# Substitutions at a nanobody interface with galactosyldiacylglycerol synthase

The starting design was a nanobody that met a bacterial galactosyldiacylglycerol synthase (possibly a single domain of it) mainly through CDR2 and CDR3. All structures and binding effects here were computed, so they are plausible estimates rather than measurements.

Target: MIKLSNKETGAFIGHISEQQLQYLIDNLVEEHDADQDYWLNRTQIETFKASGADAELVNLLEMAMGEADELEILWQHQG

Starting design: EVQLLESGGGEVQPGGSLRLSCAASGFPISNANMSWYRQAPGKQREWVSTILYTGEIDYAESVKGRFTISRDNAKNTLYLQMSSLRAEDTAVYYCATNYYEDGDYETGTLKHYWGQGTLVTVKP

This is the structural model for those sequences.
């Protein structure tokens, strides 16, 4: 089980599966190998919707982004 | 019309307890991610706790073990039980929501609302 949180505010986003995490890994570019974080913007959310991405994952991300134009997420393994 | 109305704030001695309420109207909180934030004078608003529409919960490190978030879907009300209060907990506390009108991104429009806030003062 993977916990997602907002890297800047600490706010809880949700829990995702390993498969959902792999989707993020495959579709978002990570700039720092030592960090478990991804940056995304509104355009990437719309691309996920257009591609038919997992609805639960998209809901979590879009709700977390709210009215903002971007979101930096941090992921952590949980038990 | 959507409203979030916080209540339960007041003055309390250090080590004391308060329970905040956020009465929601215009949408069912069972469909929503519900959060508490707080803002102390001269500081940025900071995240306190979230309960997801799934029922999953998390807290900021500064309040873990002292604060408990909960909701009553039948009363459409979010709660924050605060205990072991400290001076640094003094702030205006805000309730916030994000939800889709119809349950997901394919069928509904994302909505976001804030309450007006309730003041909590922990005496020095």
């Amino acid at each position: 089980m993977i916990k997602l949180s907002n890297k800047e505010t600490g706010a809880f986003i949700g829990h995702i599966s390993e498969q959902q995490l792999q989707y993020l890994i495959d579709n978002l570019v990570e700039e720092h190998d030592a960090d478990q974080d991804y940056w995304l913007n509104r355009t990437q959310i719309e691309t996920f919707k257009a591609s038919g991405a997992d609805a639960e994952l998209v809901n979590l991300l879009e709700m977390a982004m709210g009215e903002a134009d971007e979101l930096e997420i941090l992921w952590q393994h949980q038990g | 019309e959507v409203q979030l109305l916080e209540s339960g704030g007041g003055e309390v001695q250090p080590g004391g307890s308060l329970r905040l309420s956020c009465a929601a109207s215009g949408f069912p909180i069972s469909n929503a991610n519900m959060s508490w934030y707080r803002q102390a004078p001269g500081k940025q608003r900071e995240w306190v706790s979230t309960i997801l529409y799934t029922g999953e919960i998390d807290y900021a490190e500064s309040v873990k073990g002292r604060f408990t978030i909960s909701r009553d879907n039948a009363k459409n009300t979010l709660y924050l039980q605060m205990s072991s209060l400290r001076a640094e907990d003094t702030a205006v506390y805000y309730c916030a929501t994000n939800y889709y009108e119809d349950g997901d991104y394919e069928t509904g429009t994302l909505k976001h609302y804030w309450g007006q806030g309730t003041l909590v003062t922990v005496k020095p």

Numbering is sequential along each chain. On one side of the site, binder Trp47, Leu52, Glu56 and Asp58 surrounded target Phe12, with Glu56 hydrogen-bonded to target His15 and Asp58 salt-bridged to target Lys3. On the other, CDR3 residues Asn98, Tyr100, Tyr105, Leu110 and His112 lay along the target's helical surface and the following loop, from Lys49 to Glu67. Each design was built on and compared with the incumbent, the best design up to that point.

## 1. P28T, D58E, L110Y, H112G

With P28T, D58E, L110Y and H112G, computed binding went down sharply. Glu58 kept the negative charge but lost the salt bridge to target Lys3. Tyr110 gave up target Met63, Gly112 only grazed target Glu67, and position 28 stayed outside the interface. Any of these losses could have contributed.

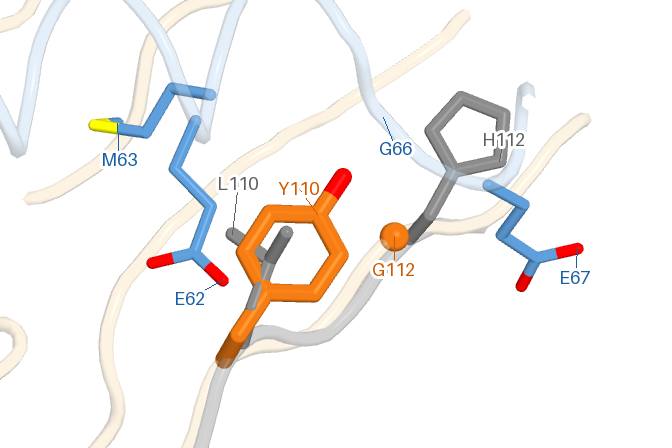
L110Y and H112G are shown with old side chains in gray, new ones in orange, and target Glu62, Met63, Gly66 and Glu67 in blue. Throughout, dashed lines are the polar contacts of just the one model drawn; the text follows the consensus of the predictions, so the two can differ.

## 2. Y105F

Computed binding went up with Y105F, and this design became the incumbent. The CDR3 tyrosine had rested against target Lys49, Ala55 and Val58, whereas phenylalanine lay against Asn59. Removing the hydroxyl may have let the ring settle more favorably on the helix.

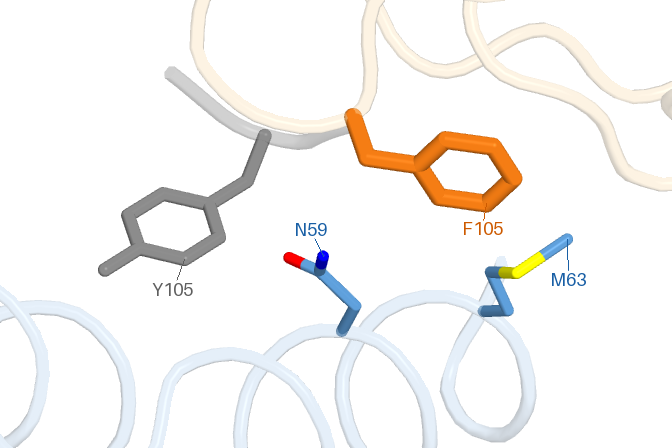
Y105F is shown near target Asn59 and Met63, with the old binder overlaid on the new pose.

## 3. N33L, L52K, Y99I, H112K

Combining N33L, L52K, Y99I and H112K sent computed binding far down and left no reliable placement for the nanobody. Previously, Asn33 and, marginally, Tyr99 had touched target Met63, Leu52 had covered target Phe12 and Ile13, and His112 had met target Glu67. A charge at the hydrophobic contact of position 52 was one plausible cause.

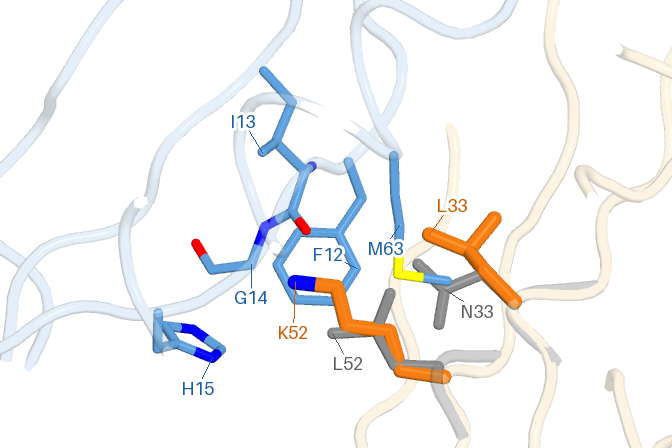
L52K and N33L are overlaid on the earlier pose near target Phe12, Ile13 and Met63.

## 4. Y53H, I57G, Y100D, F105H

After Y53H, I57G, Y100D and F105H, computed binding dropped steeply, and the pose became uncertain. Tyr53 and Ile57 had only brushed the target, but Tyr100 had hydrogen-bonded to target Asn59 and Glu62, and Phe105 had leaned on Asn59. Aspartate at 100 may have been too short for those bonds and repelled by Glu62, although its effect was not isolated.

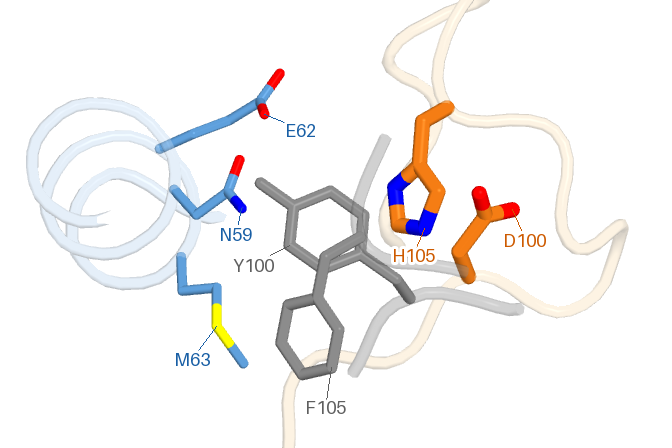
Y100D and F105H are overlaid on the earlier pose beside target Asn59, Glu62 and Met63.

## 5. I57Y, D58I, L110K, H112K

The substitutions I57Y, D58I, L110K and H112K brought computed binding down by a wide margin. The nanobody moved to another surface, where Lys110 and Lys112 paired with target Glu30 and Asp26. Position 58 exchanged target Lys3 and Phe12 for Glu18 and Leu21, and Tyr57 skimmed target His77. The new salt bridges apparently did not compensate for leaving the original site.

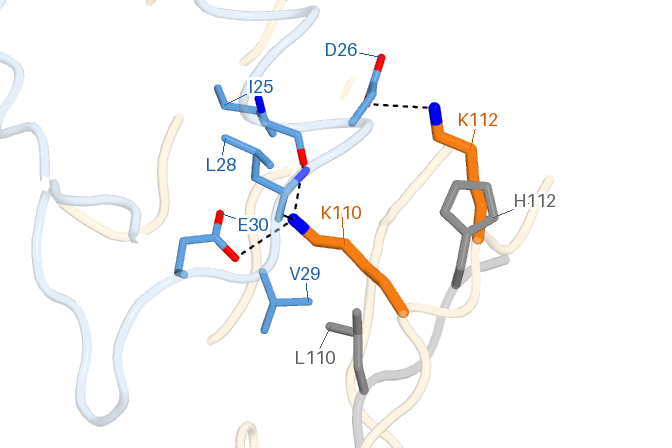
L110K and H112K are shown near target Ile25, Asp26, Leu28 and Glu30, with the old binder overlaid on the new pose.

## 6. N31I, E106Y, L110V, K111L

Together, N31I, E106Y, L110V and K111L raised computed binding, and all four were carried forward. Glu106 in CDR3 had made no lasting contact. Tyr106 lay against target Lys49, Ala55 and Val58, the patch vacated in design 2, and formed backbone-mediated hydrogen bonds with Lys49, Ala53 and Asn59. Val110 retained target Glu62 and Met63 but not Gly66, Ile31 just reached Met63, and position 111 stayed clear. An aromatic ring on that largely nonpolar patch was a likely contributor, but the credit could not be divided.

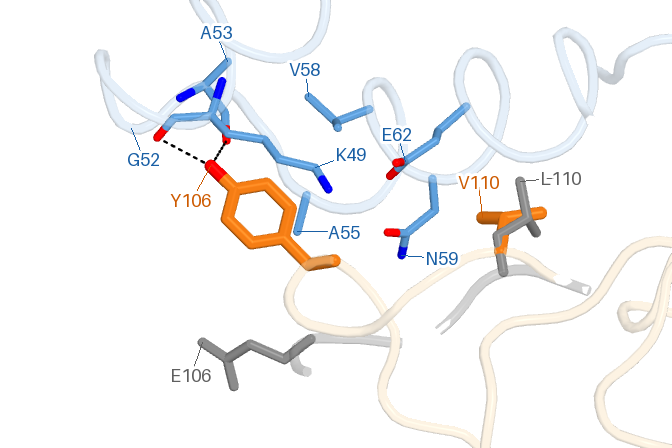
E106Y and L110V are shown with target Lys49, Ala53, Ala55, Val58, Asn59 and Glu62.

## 7. D58I

On its own, D58I drove computed binding far down. No dependable complex emerged. Asp58 in CDR2 had both touched target Phe12 and paired with target Lys3. Isoleucine offered nonpolar surface but no charge, which suggested that the salt bridge mattered.

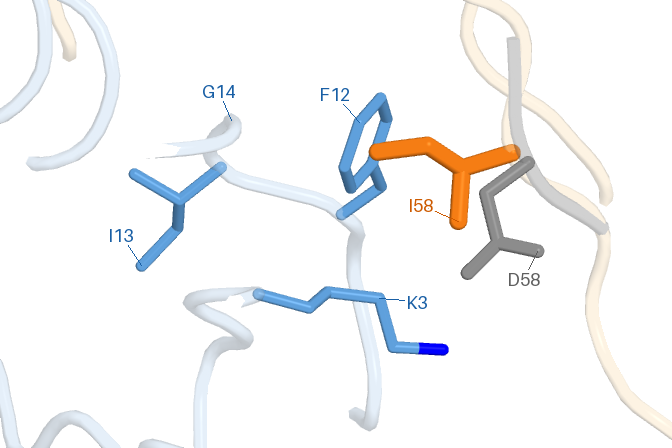
D58I is overlaid on the earlier pose near target Lys3 and Phe12.

## 8. I31N, F105Y, V110L, H112F

Computed binding fell heavily with I31N, F105Y, V110L and H112F. Asn31 lost a faint contact with target Met63, and binder Tyr106 lost its bond to target Ala53. However, Tyr105 added a backbone hydrogen bond to target Asn59, Leu110 kept valine's partners, and Phe112 covered target Gly66 as well as Glu67. These modest shifts did not explain so large a fall.

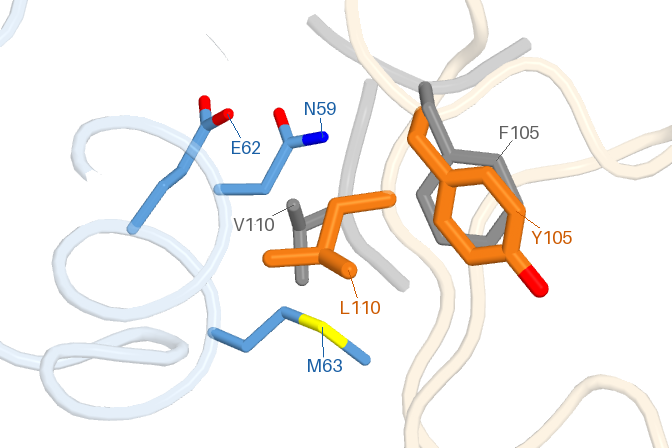
F105Y and V110L are shown with target Asn59, Glu62 and Met63.

## 9. Y100F

Y100F lowered computed binding. The CDR3 ring still sat against target Asn59, Glu62 and Met63, but the hydrogen bonds to Asn59 and Glu62 disappeared. Unlike the hydroxyl at 105, this one appeared useful, probably because it had polar partners.

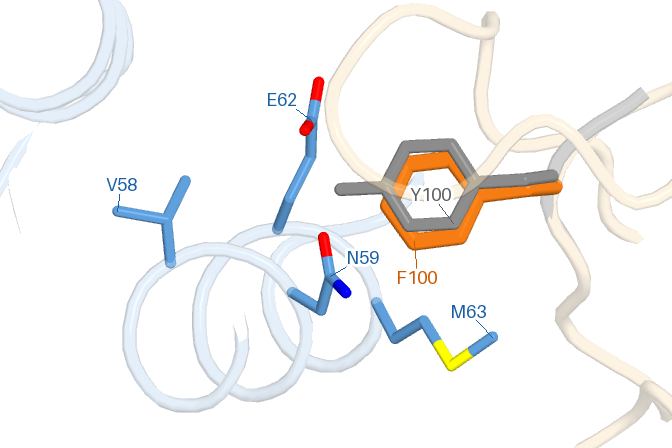
Y100F is shown beside target Val58, Asn59, Glu62 and Met63.

## 10. D58L

With D58L, computed binding went down steeply. The nanobody could not be placed with confidence once the partner of target Lys3 was gone. Leucine fared like isoleucine, pointing to the loss of the carboxylate more than to side-chain branching.

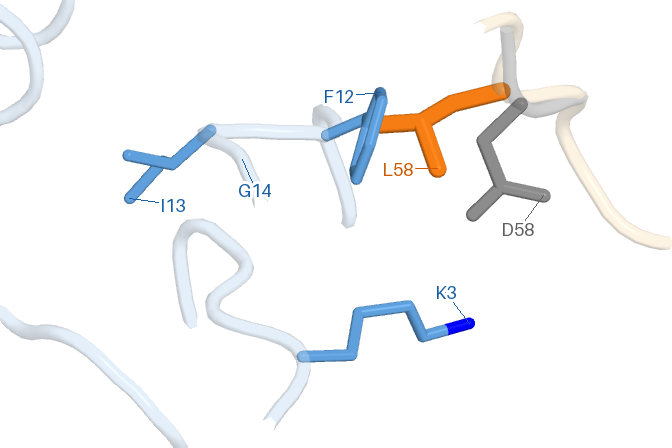
D58L is overlaid on the earlier pose near target Lys3, Phe12 and Ile13.

## 11. F105M

Computed binding went down with F105M. Methionine left target Asn59 for Ala55 and Val58 and made a backbone hydrogen bond to Lys49, while binder Tyr106 lost its contacts with target Ala53 and Ala55. The flexible chain may have competed with its neighbor for the same patch.

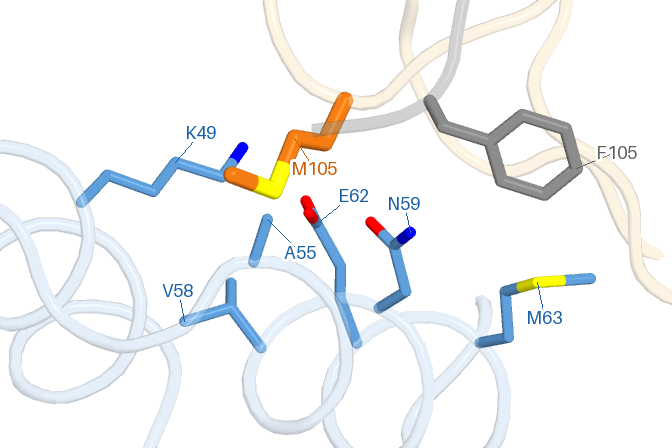
F105M is shown with target Lys49, Ala55, Val58 and Asn59.

## 12. E56L

E56L in CDR2 took computed binding down. Leucine touched target Phe12 and His15 but could not reproduce glutamate's hydrogen bond to the histidine. Binder Tyr106 also lost its bond to target Ala53. Nonpolar contact with His15 seemed a poor exchange for a polar bond.

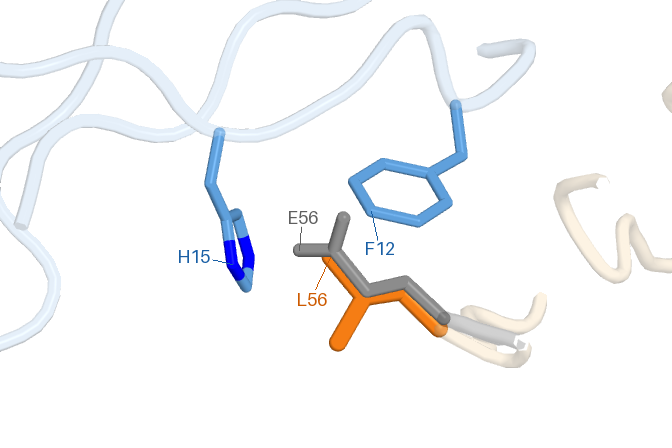
E56L is shown beside target Phe12 and His15.

## 13. H112D

With H112D, computed binding went up, giving a new incumbent. Histidine had simply rested against target Glu67. Asp112 added backbone-mediated hydrogen bonds with it, and both Asp112 and binder Val110 reached target Gly66. This closer fit apparently outweighed the like charges of Asp112 and Glu67. The bond from binder Tyr106 to target Ala53 was lost here too, suggesting that it was dispensable.

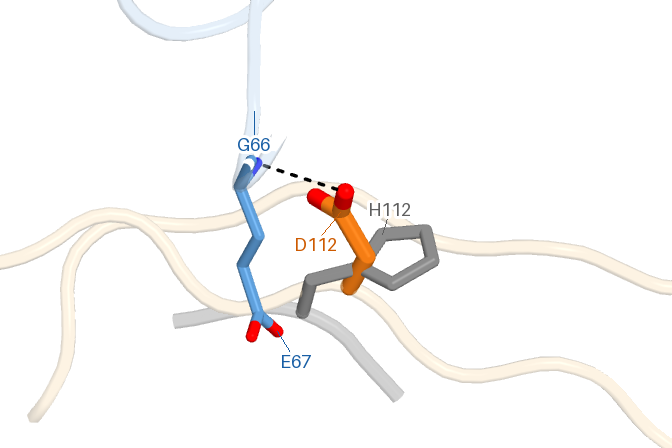
H112D is shown beside target Gly66 and Glu67.

## 14. D112S

D112S left computed binding about level, and the incumbent kept Asp112. Serine preserved the hydrogen bonds with target Glu67 while shedding both the like charge and the contact with target Gly66. A small polar residue therefore seemed to matter more here than a charge.

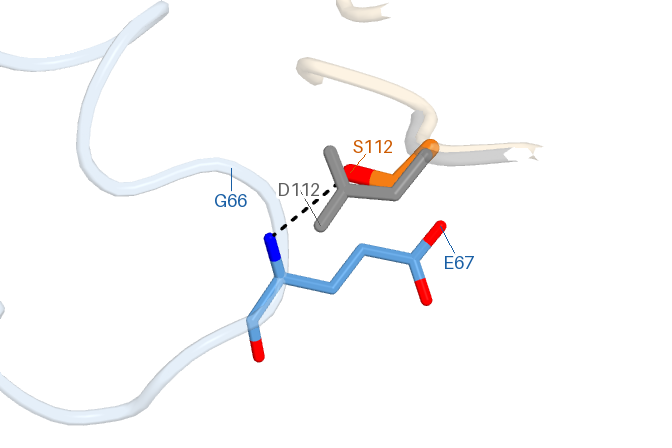
D112S is shown beside target Gly66 and Glu67.

## 15. L52H, E56D, I57L, F105W

Computed binding went far down with L52H, E56D, I57L and F105W, and no trustworthy pose remained. The three CDR2 residues had bordered target Phe12, and Phe105 had met target Asn59 and Met63. Added polarity at 52, a shorter reach from 56 to target His15, or extra bulk at 105 could each have interfered.

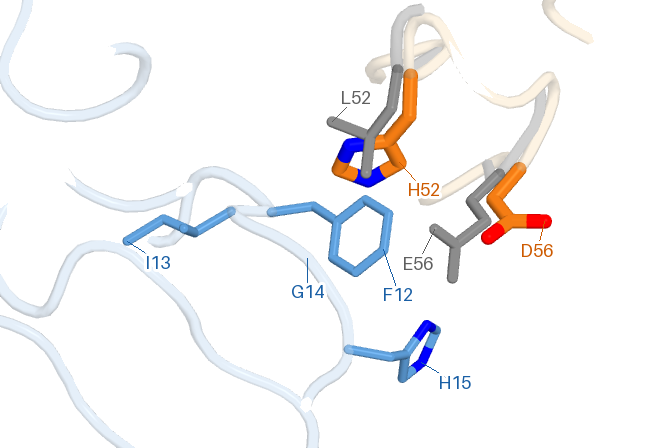
L52H and E56D are overlaid on the earlier pose near target Phe12, Ile13 and His15.

## 16. V110L

The single reversion V110L pushed computed binding sharply down. Leucine held target Glu62 and Met63 but lost Gly66, and binder Tyr106 lost its packing and hydrogen bonds with target Lys49. The longer side chain may have displaced CDR3, and it may also have contributed to the fall in design 8.

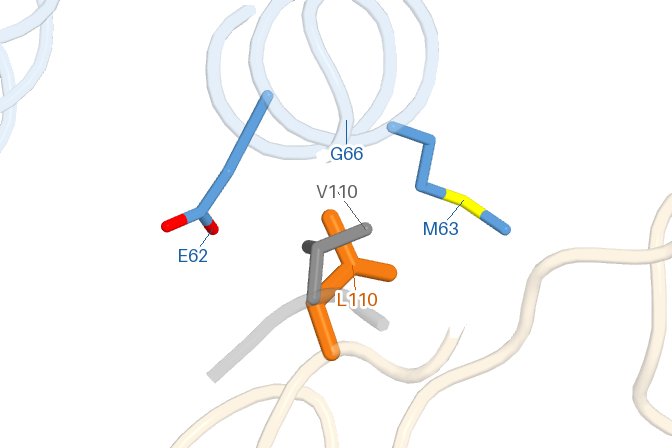
V110L is shown with target Glu62, Met63 and Gly66.

## 17. T50M, N98F, Y99W, D112N

After T50M, N98F, Y99W and D112N, computed binding dropped greatly, and the arrangement of the complex was unresolved. Thr50 had touched target Phe12, Asn98 and Tyr99 had grazed target Met63, and Asp112 had bonded to target Glu67. Three larger side chains may have crowded the interface, but none was tested alone.

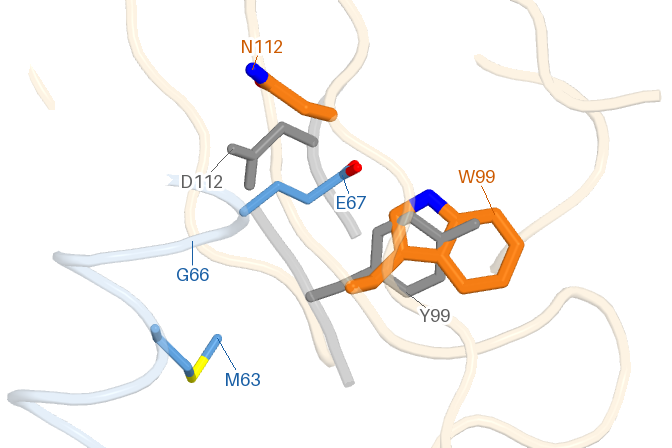
D112N and Y99W are overlaid on the earlier pose near target Met63, Gly66 and Glu67.

## The final design and the target's preferences

Design 13 was the best overall, carrying N31I, Y105F, E106Y, L110V, K111L and H112D. Its computed binding was far above that of the starting design, and its interface was predicted with confidence.

Final design: EVQLLESGGGEVQPGGSLRLSCAASGFPISIANMSWYRQAPGKQREWVSTILYTGEIDYAESVKGRFTISRDNAKNTLYLQMSSLRAEDTAVYYCATNYYEDGDFYTGTVLDYWGQGTLVTVKP

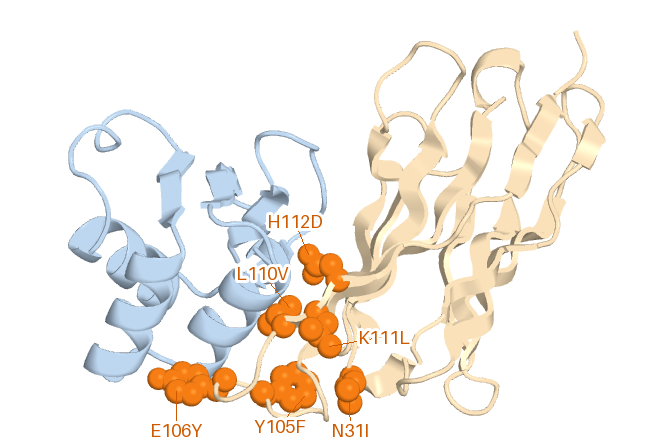
The final complex is shown with the target in pale blue, the binder in pale orange, and side chains that differ from the start as orange spheres.

Around target Phe12, the predictions favored keeping the nonpolar contacts of binder Trp47 and Leu52, flanked by Asp58 for target Lys3 and Glu56 for target His15. Along the helices, they favored three aromatic binder residues: Tyr100 with its hydroxyl, Phe105 without one and, on less direct evidence, Tyr106. Toward target Gly66 and Glu67, they preferred compact side chains, with valine at 110 and aspartate or serine at 112.

The predictions disfavored nonpolar replacements at 56 and especially 58, phenylalanine at 100, methionine at 105 and leucine at 110. Every design that altered CDR2 had lower computed binding, whereas every gain involved CDR3.